# Side-chain replacements in a minibinder against a Weissella chemotaxis protein

The target was a chemotaxis protein from Weissella, possibly a single domain of it.

Target sequence: MKKSFATPQQYALKVGEIAQLTEDTGEKTSPYFDKLDEALQADKLADMSKADFQEIATAFDDAVDIYQDAASNLSAVKAPARVIGMHKALAQVFQEYADATQAMADALDVDKQAVDLEAFRNSETQQNDLIVKFGTQLRRVMMSAM

Starting minibinder: MSSREAAEVLERIAEIIERSPPTKDQVRALLSLILRIAEGAPDNEEGRELRRLAFRLYMILVRLLDEREKEEKQ

Backbone model:
């Protein structure tokens, strides 16, 4: 019990905590994403100060660290037997989300104050698709575990 | 069920929890209902708010269930 989940309730609590962390992190990162997105759409990235661009890049890196750690923690959660397959699918979807977040952060070149726009927009599409898939799979596994 | 009706159901669940701790069987029934409401919520701002409320109530009830099982083992 102290080393691992012993009951369906403990499983749901641990998985739910990871889900809450994900939502909180997204809310924290959103204003930095919006600022960059607005500049890119207006073709005004060059007007952004170096300090502002670096702050955005830092916020993206912070989100990556949180999501990659959460992906590892989620993968390590012991699932009740009845949901082992669903849990593995949940963990895989979240790992892909963390990887898409990493791809977005990697699209920024801080030294050049430049963005690989194709990589940025591809990663954005991946994040949007994967967060919906994660929410759907999360509700399924929570229903089945209890 | 409309978004307004769904919100009213979730608020009634919150009142039940606050007024008197539900039994383990009642908790399981409420968890199932909450998740079904969340699954049916529309893809708009109202639906997102319903999902947030539903998730909050879900976590409260799971904690209550866990606490009840720990008490039974004493």

Nothing was measured in a lab: every structure and every effect on binding was a computed prediction.

## The facing surfaces of binder helices 2 and 3

Trial 1 made the replacements L35V and E39W in helix 2 of the starting design, the initial baseline. L35 had rested against target M142 and M143, while E39 only grazed target R139. The pair was predicted to diminish binding sharply. No reliable bound structure emerged, so new contacts could not be read. Valine may have been too short to reach the methionines, or tryptophan a poor substitute for an acid near arginine.

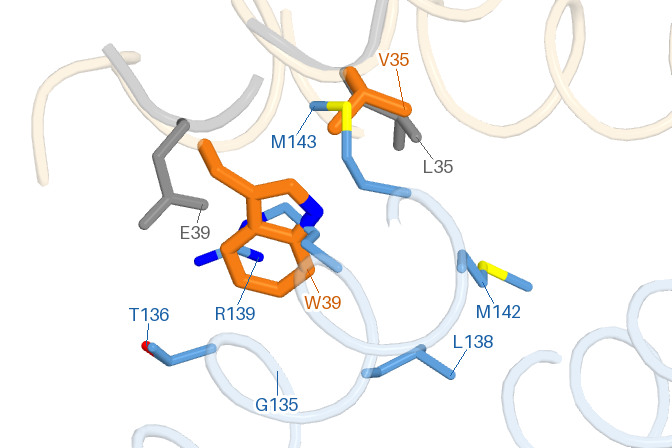
E39W and L35V on the baseline pose near target R139, M142 and M143, with old side chains gray, new ones orange and target residues blue. Only one of the repeated predictions is pictured each time, with dashes for its possible hydrogen bonds; only those that persist from model to model count as bonds in the text.

Trial 2 combined A38E in helix 2 with V62G in helix 3. A38 had brushed target R139, and V62 had nestled against target Q9, A12 and L13. Predicted binding diminished greatly, and the binder's placement became uncertain. Glycine offers no side chain for packing and tends to destabilize helices, making it a plausible cause, though the added acid may have contributed.

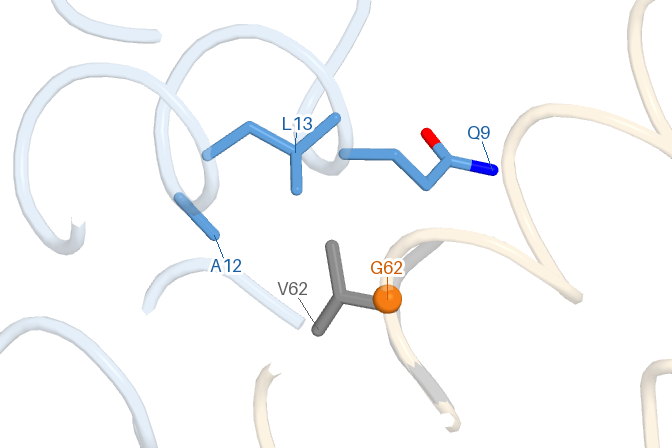
V62G on the baseline pose, with target Q9, A12 and L13.

In trial 3, E39Q removed the charge beside target R139, and F55N replaced a helix 3 ring that lay across target G16, A19 and Q20. Together they were predicted to diminish binding severely, leaving no dependable complex. Glycine and alanine leave a shallow patch on a helix, which a broad ring can probably cover better than a small amide.

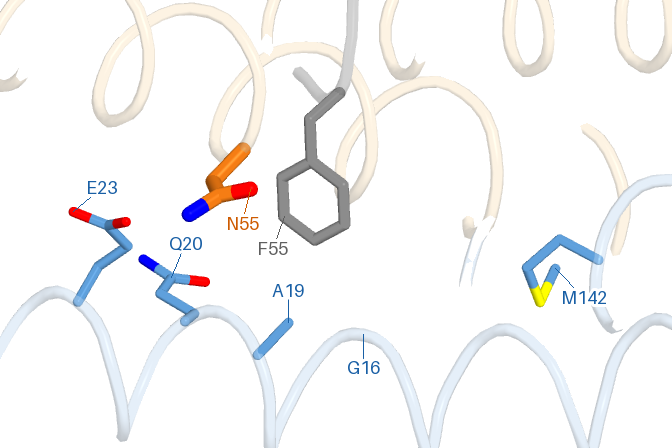
F55N beside target G16, A19 and Q20.

Trial 4 paired E39P, again at the fringe of target R139, with L65K, at a helix 3 leucine that had leaned on target Q9. A large drop in binding was predicted, with no trustworthy arrangement of the chains. Proline lacks the backbone hydrogen that a helix needs and may have distorted helix 2, while lysine put a charge in place of a nonpolar contact.

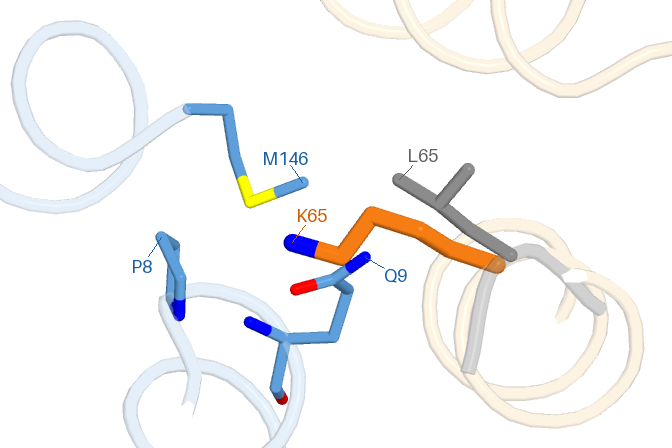
L65K on the baseline pose, near target P8, Q9 and M146.

Trial 5 introduced L35E and F55T, changing the leucine on target M142 and M143 and the ring over target G16, A19 and Q20. These replacements were predicted to diminish binding heavily. The complex was too uncertain to inspect, but a carboxylate is costly to bury against methionines, and threonine would cover far less surface than phenylalanine.

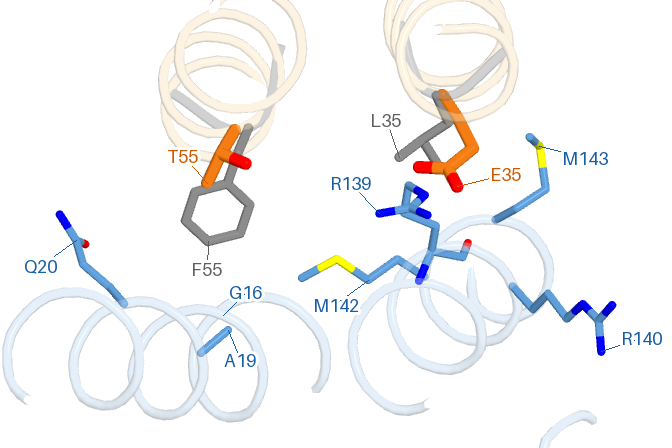
F55T and L35E on the baseline pose, with target G16, A19, Q20, M142 and M143.

Trial 6 brought E39W together with Y58G. E39 had lain at the edge of target R139, whereas Y58, in helix 3, had touched both target A12 and M142. Predicted binding was much diminished, and no clear binding mode remained. Removing a ring that spanned two target helices probably left a gap, although the effect of the tryptophan could not be separated out.

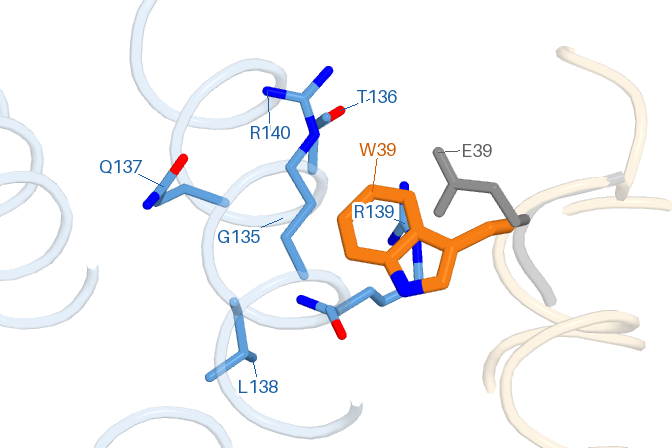
E39W on the baseline pose, near target G135, T136 and R139.

Trial 7 tested A38Y, at the alanine just reaching target R139, and F55H, at the ring covering target G16, A19 and Q20. The combination was predicted to diminish binding, though less drastically than the preceding pairs. It too lacked a reliable pose. Histidine may have preserved some flat packing despite being smaller and more polar, and tyrosine may have crowded the space around position 38.

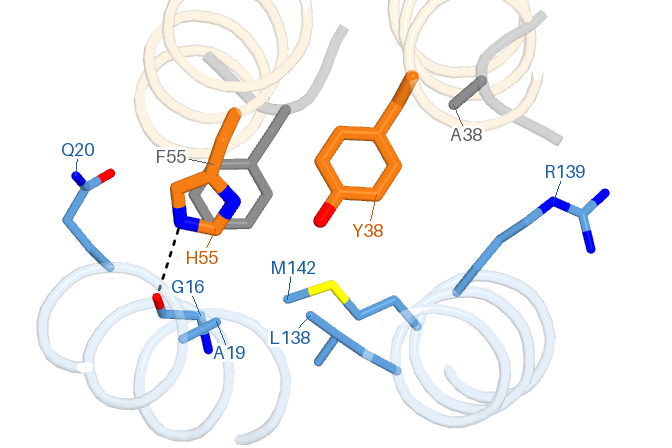
F55H and A38Y, with target G16, A19, Q20 and R139.

In trial 8, L35I and Y58R altered two residues that shared target M142, with L35 also touching M143 and Y58 also touching A12. The prediction was for greatly diminished binding, without a credible docked structure. Arginine would bring charge into a largely nonpolar patch. Isoleucine kept leucine's size, but its branch near the backbone might also have spoiled the fit.

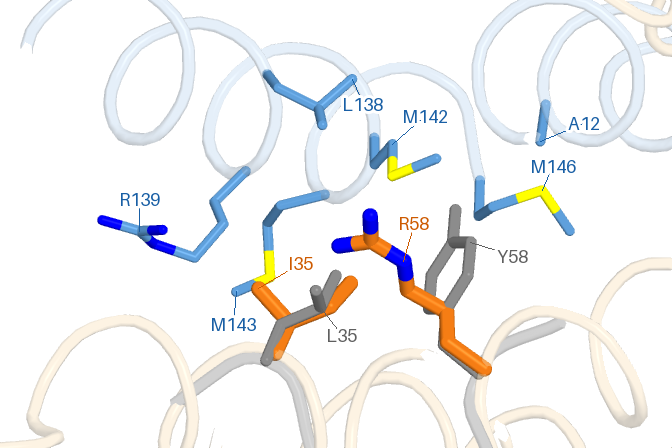
L35I and Y58R on the baseline pose, near target A12, M142 and M143.

## The margins near target Q9 and L13

Trial 9 made S32I in helix 2 and R63Q in helix 3. S32 had no lasting contact with the target, and R63 only skimmed target L13. Binding was predicted to diminish, and the pose became unreliable. The sparse original contacts did not explain the loss.

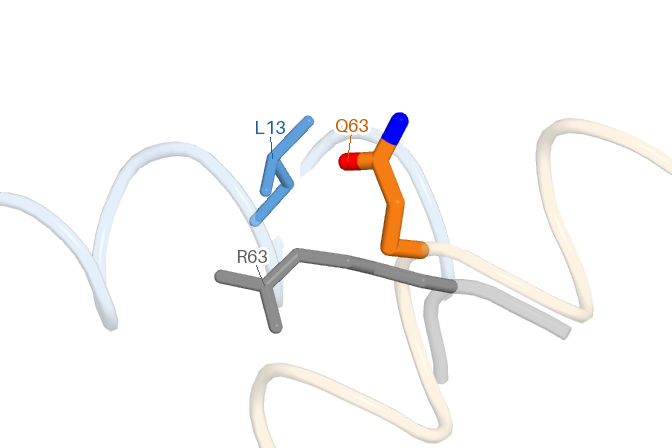
R63Q beside target L13.

Trial 10 combined V62A and E69L in helix 3. V62 had fitted against target Q9, A12 and L13, and E69 had formed a hydrogen bond with that same Q9. The pair was predicted to diminish binding substantially, and no well-defined complex formed. Alanine offered less packing surface and leucine could not make the hydrogen bond, so this end of the helix may have lost its hold.

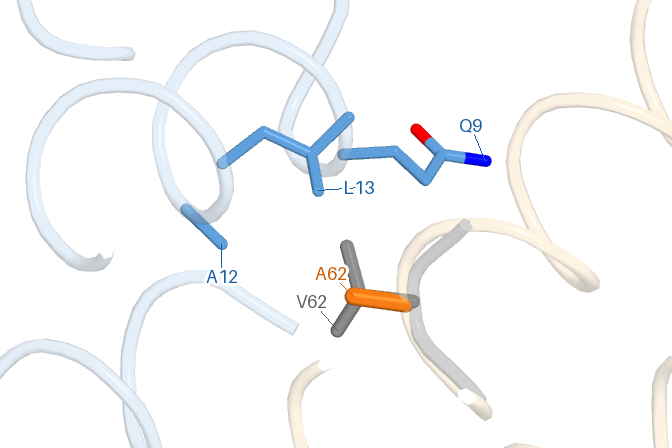
V62A on the baseline pose, with target Q9, A12 and L13.

## Around target E23, R139 and the methionines

Trial 11 introduced R52G and F55Y in helix 3. R52 had formed a salt bridge with target E23, and F55 had covered target G16, A19 and Q20. These replacements were predicted to boost binding greatly, and both were carried into a new baseline.

The binder shifted on the target. Y55 now lay against target A19, E23 and L138, while G52 hardly reached E23. Binder R51 left its position near the like-charged target R139 and took over the salt bridge to E23, and binder S32 gained contact with target M143. Exchanging a repulsion for an attraction while keeping a large ring at position 55 probably helped, but neither replacement could be credited alone.

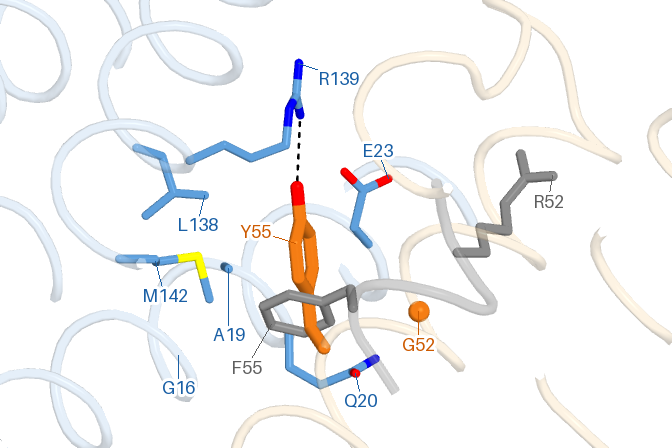
F55Y and R52G, with target A19, Q20, E23, L138 and R139.

Trial 12 applied S32N and R63Y to this baseline, where S32 rested on target M143 and R63 grazed target L13. The result was a predicted decline in binding. N32 kept the M143 contact and added a hydrogen bond to target R139, and Y63 still only brushed L13. These contacts did not account for the decline, but they showed that an extra hydrogen bond need not mean a better prediction.

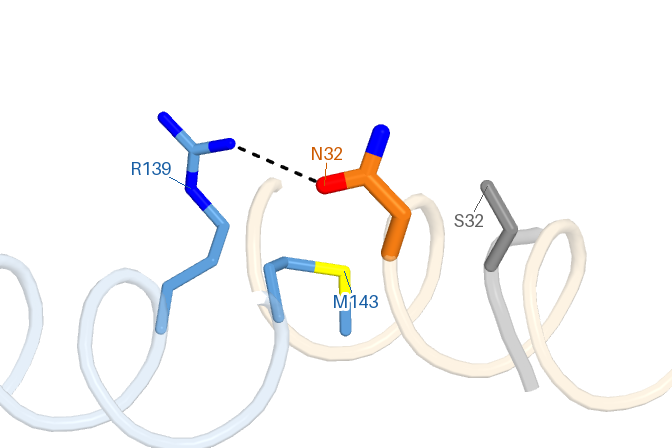
S32N beside target R139 and M143.

Trial 13 paired R51E with E69Y. R51 had lain against target E23 in a salt bridge, and E69 had been hydrogen-bonded to target Q9. Predicted binding diminished steeply, with no dependable placement of the binder. Reversing the charge at position 51 would set two acids face to face, a likely penalty, and tyrosine may also have disrupted the bond to Q9.

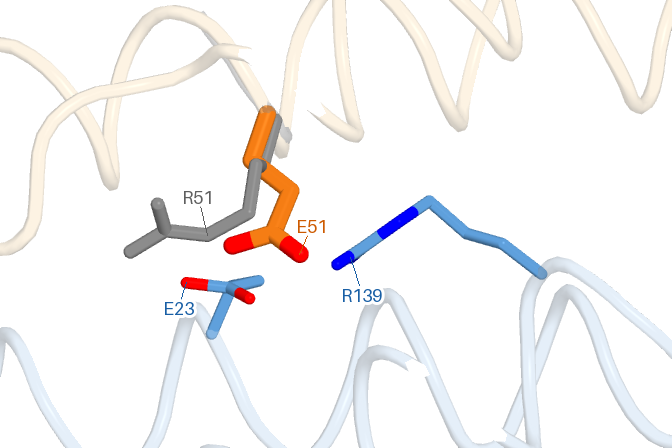
R51E on the baseline pose, with target E23 and R139.

Trial 14 made R63Y and L65M. R63 had skimmed target L13, and in this baseline L65 touched target M146. The two were predicted to diminish binding by a wide margin. Y63 remained at the fringe of L13, while M65 held no steady contact with the target. Flexible methionine may have packed less well than leucine, although R63Y, shared with trial 12, was also a suspect.

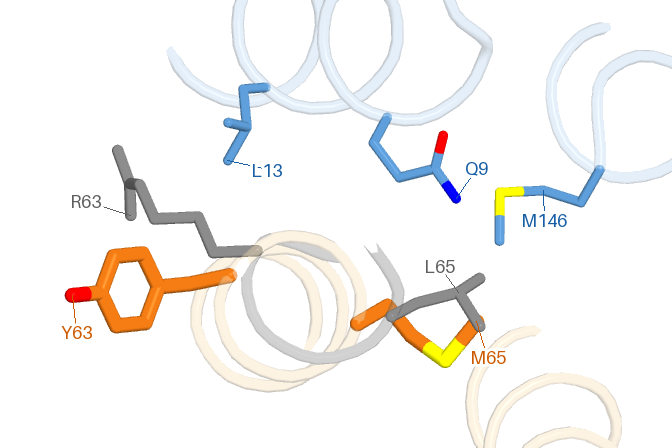
L65M and R63Y, with target Q9, L13 and M146.

In trial 15, R51I and R56L exchanged two helix 3 arginines for nonpolar residues. R51 had been the salt-bridge partner of target E23, and R56 had lightly touched target Q20. A major loss of binding was predicted, and the complex could not be placed with confidence. Isoleucine cannot pair with a carboxylate, so the missing bridge was a likely factor.

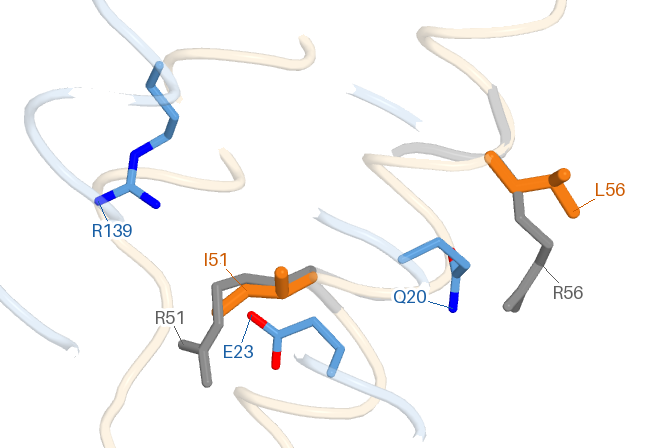
R51I and R56L on the baseline pose, near target Q20, E23 and R139.

Trial 16 combined A38L with R51K. A38 now had no persistent target contact, while R51 bridged to target E23. This variant was predicted to diminish binding, though less than the other pairs that changed R51. K51 still lay against E23 but formed no salt bridge, L38 found no steady partner, and binder Y55 gained contact with target Q20. Positive charge alone may have been insufficient without arginine's reach and broad hydrogen-bonding tip.

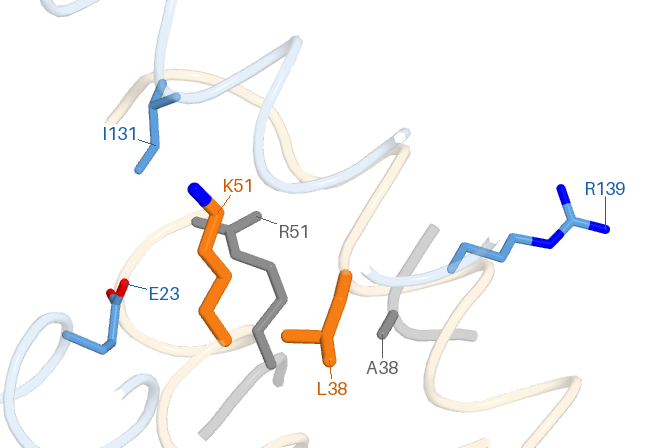
R51K and A38L, with target E23, I131 and R139.

Trial 17 introduced S32E, at the serine resting on target M143, and R56K, at the arginine grazing target Q20. The pair was predicted to boost binding, and both replacements joined the baseline. E32 still touched M143 and K56 still only brushed Q20, so the contacts left the gain unexplained. Glutamate favors helices more than serine does and might have complemented the nearby target R139, but its effect was not isolated.

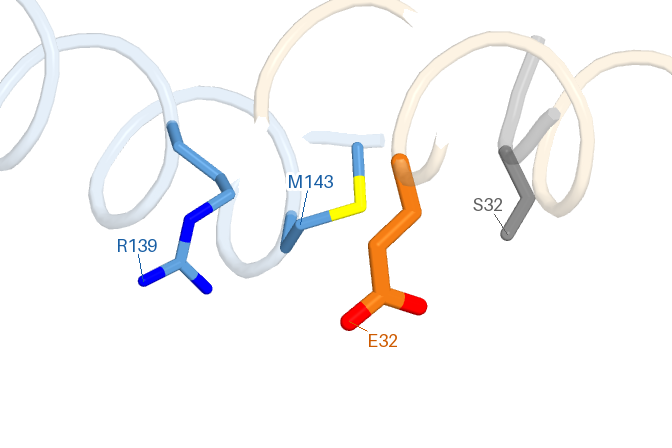
S32E beside target R139 and M143.

## The patch bordered by target A12, L13 and M146

Trial 18 tested L31I in helix 2 with V62A in helix 3. L31 had made glancing contact with target M143 and M146, and V62 had sat against target Q9, A12 and L13. Predicted binding diminished. I31 and binder R28 now rested on target M146, and binder E69 on Q9, but A62 retained only L13. The gains at the margins apparently failed to make up for the thinner packing at position 62.

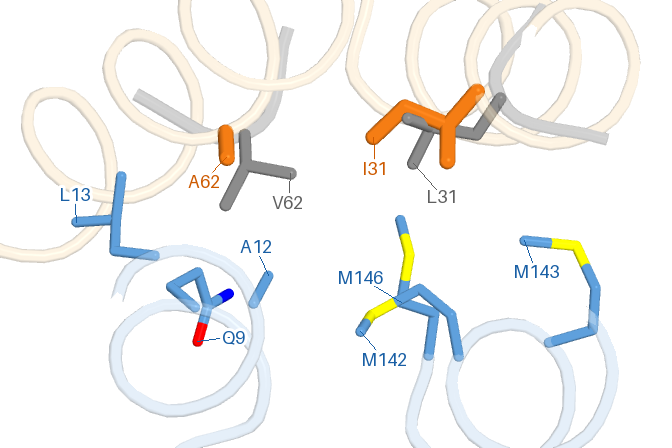
V62A and L31I, with target Q9, A12, L13, M143 and M146.

Trial 19 made Y58W and V62Q. Y58 had packed against target A12, G16 and M142 and hydrogen-bonded to the A12 backbone, while V62 filled the space beside target Q9, A12 and L13. The replacements were predicted to diminish binding strongly, leaving no reliable pose. Tryptophan is bulkier and lacks tyrosine's hydroxyl, and glutamine is longer and more polar than valine, so either could have upset the fit.

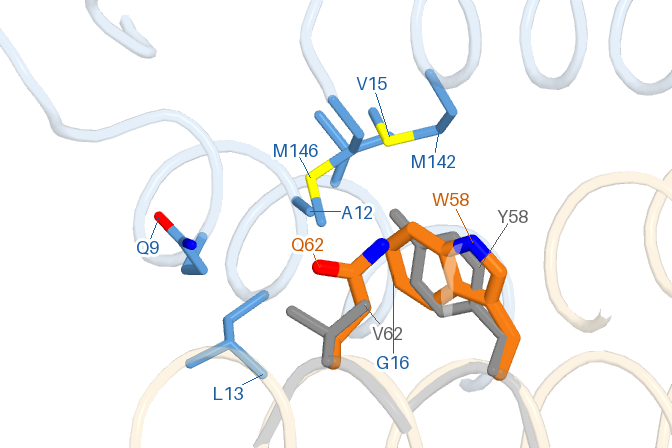
Y58W and V62Q on the baseline pose, near target Q9, A12, L13, G16 and M142.

## What the target asks of a binder

The best design came from trial 17 and carried S32E, R52G, F55Y and R56K. It had a confidently modelled interface and was predicted to bind far better than the starting design.

Final minibinder: MSSREAAEVLERIAEIIERSPPTKDQVRALLELILRIAEGAPDNEEGRELRGLAYKLYMILVRLLDEREKEEKQ

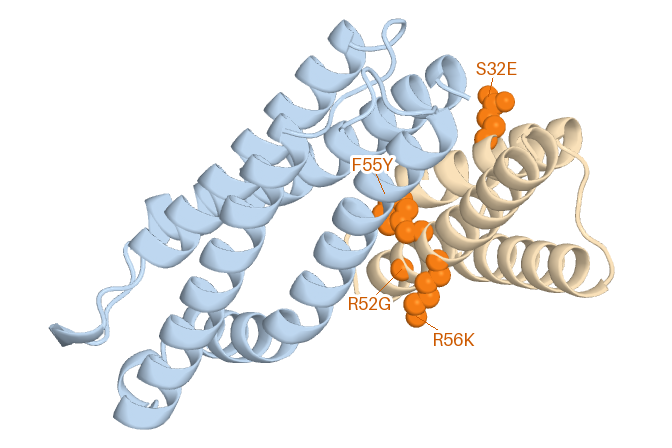
The final complex, with the target pale blue, the binder pale orange and the side chains that differ from the start as orange spheres.

Because every trial changed two positions, the preferences for individual residues remained inferences. The predictions favored a core of aromatic and nonpolar binder side chains: Y55 against target A19, E23 and L138, Y58 spanning target A12, G16 and M142, and V62 against target Q9, A12 and L13. Binder L35 covered target L138, R139 and M142, and L65 met target Q9. Binder M59, never varied, extended this surface over target L13, G16, E17 and Q20.

Around that core, the predictions favored well-placed charges. Binder R51 formed a salt bridge with target E23, and binder E39 formed one with target R139 along with a hydrogen bond to target T136. Glutamate at binder position 32, beside target M143, was favored in company with lysine at 56.

The predictions argued against small or strongly polar residues at binder positions 55 and 58, against shrinking V62 or making it polar, and against giving up E39 or an arginine able to reach target E23. Even conservative replacements such as L35I, R51K and L65M appeared only in variants with diminished predicted binding, suggesting that this target needs the right side-chain shape as well as the right charge or hydrophobicity.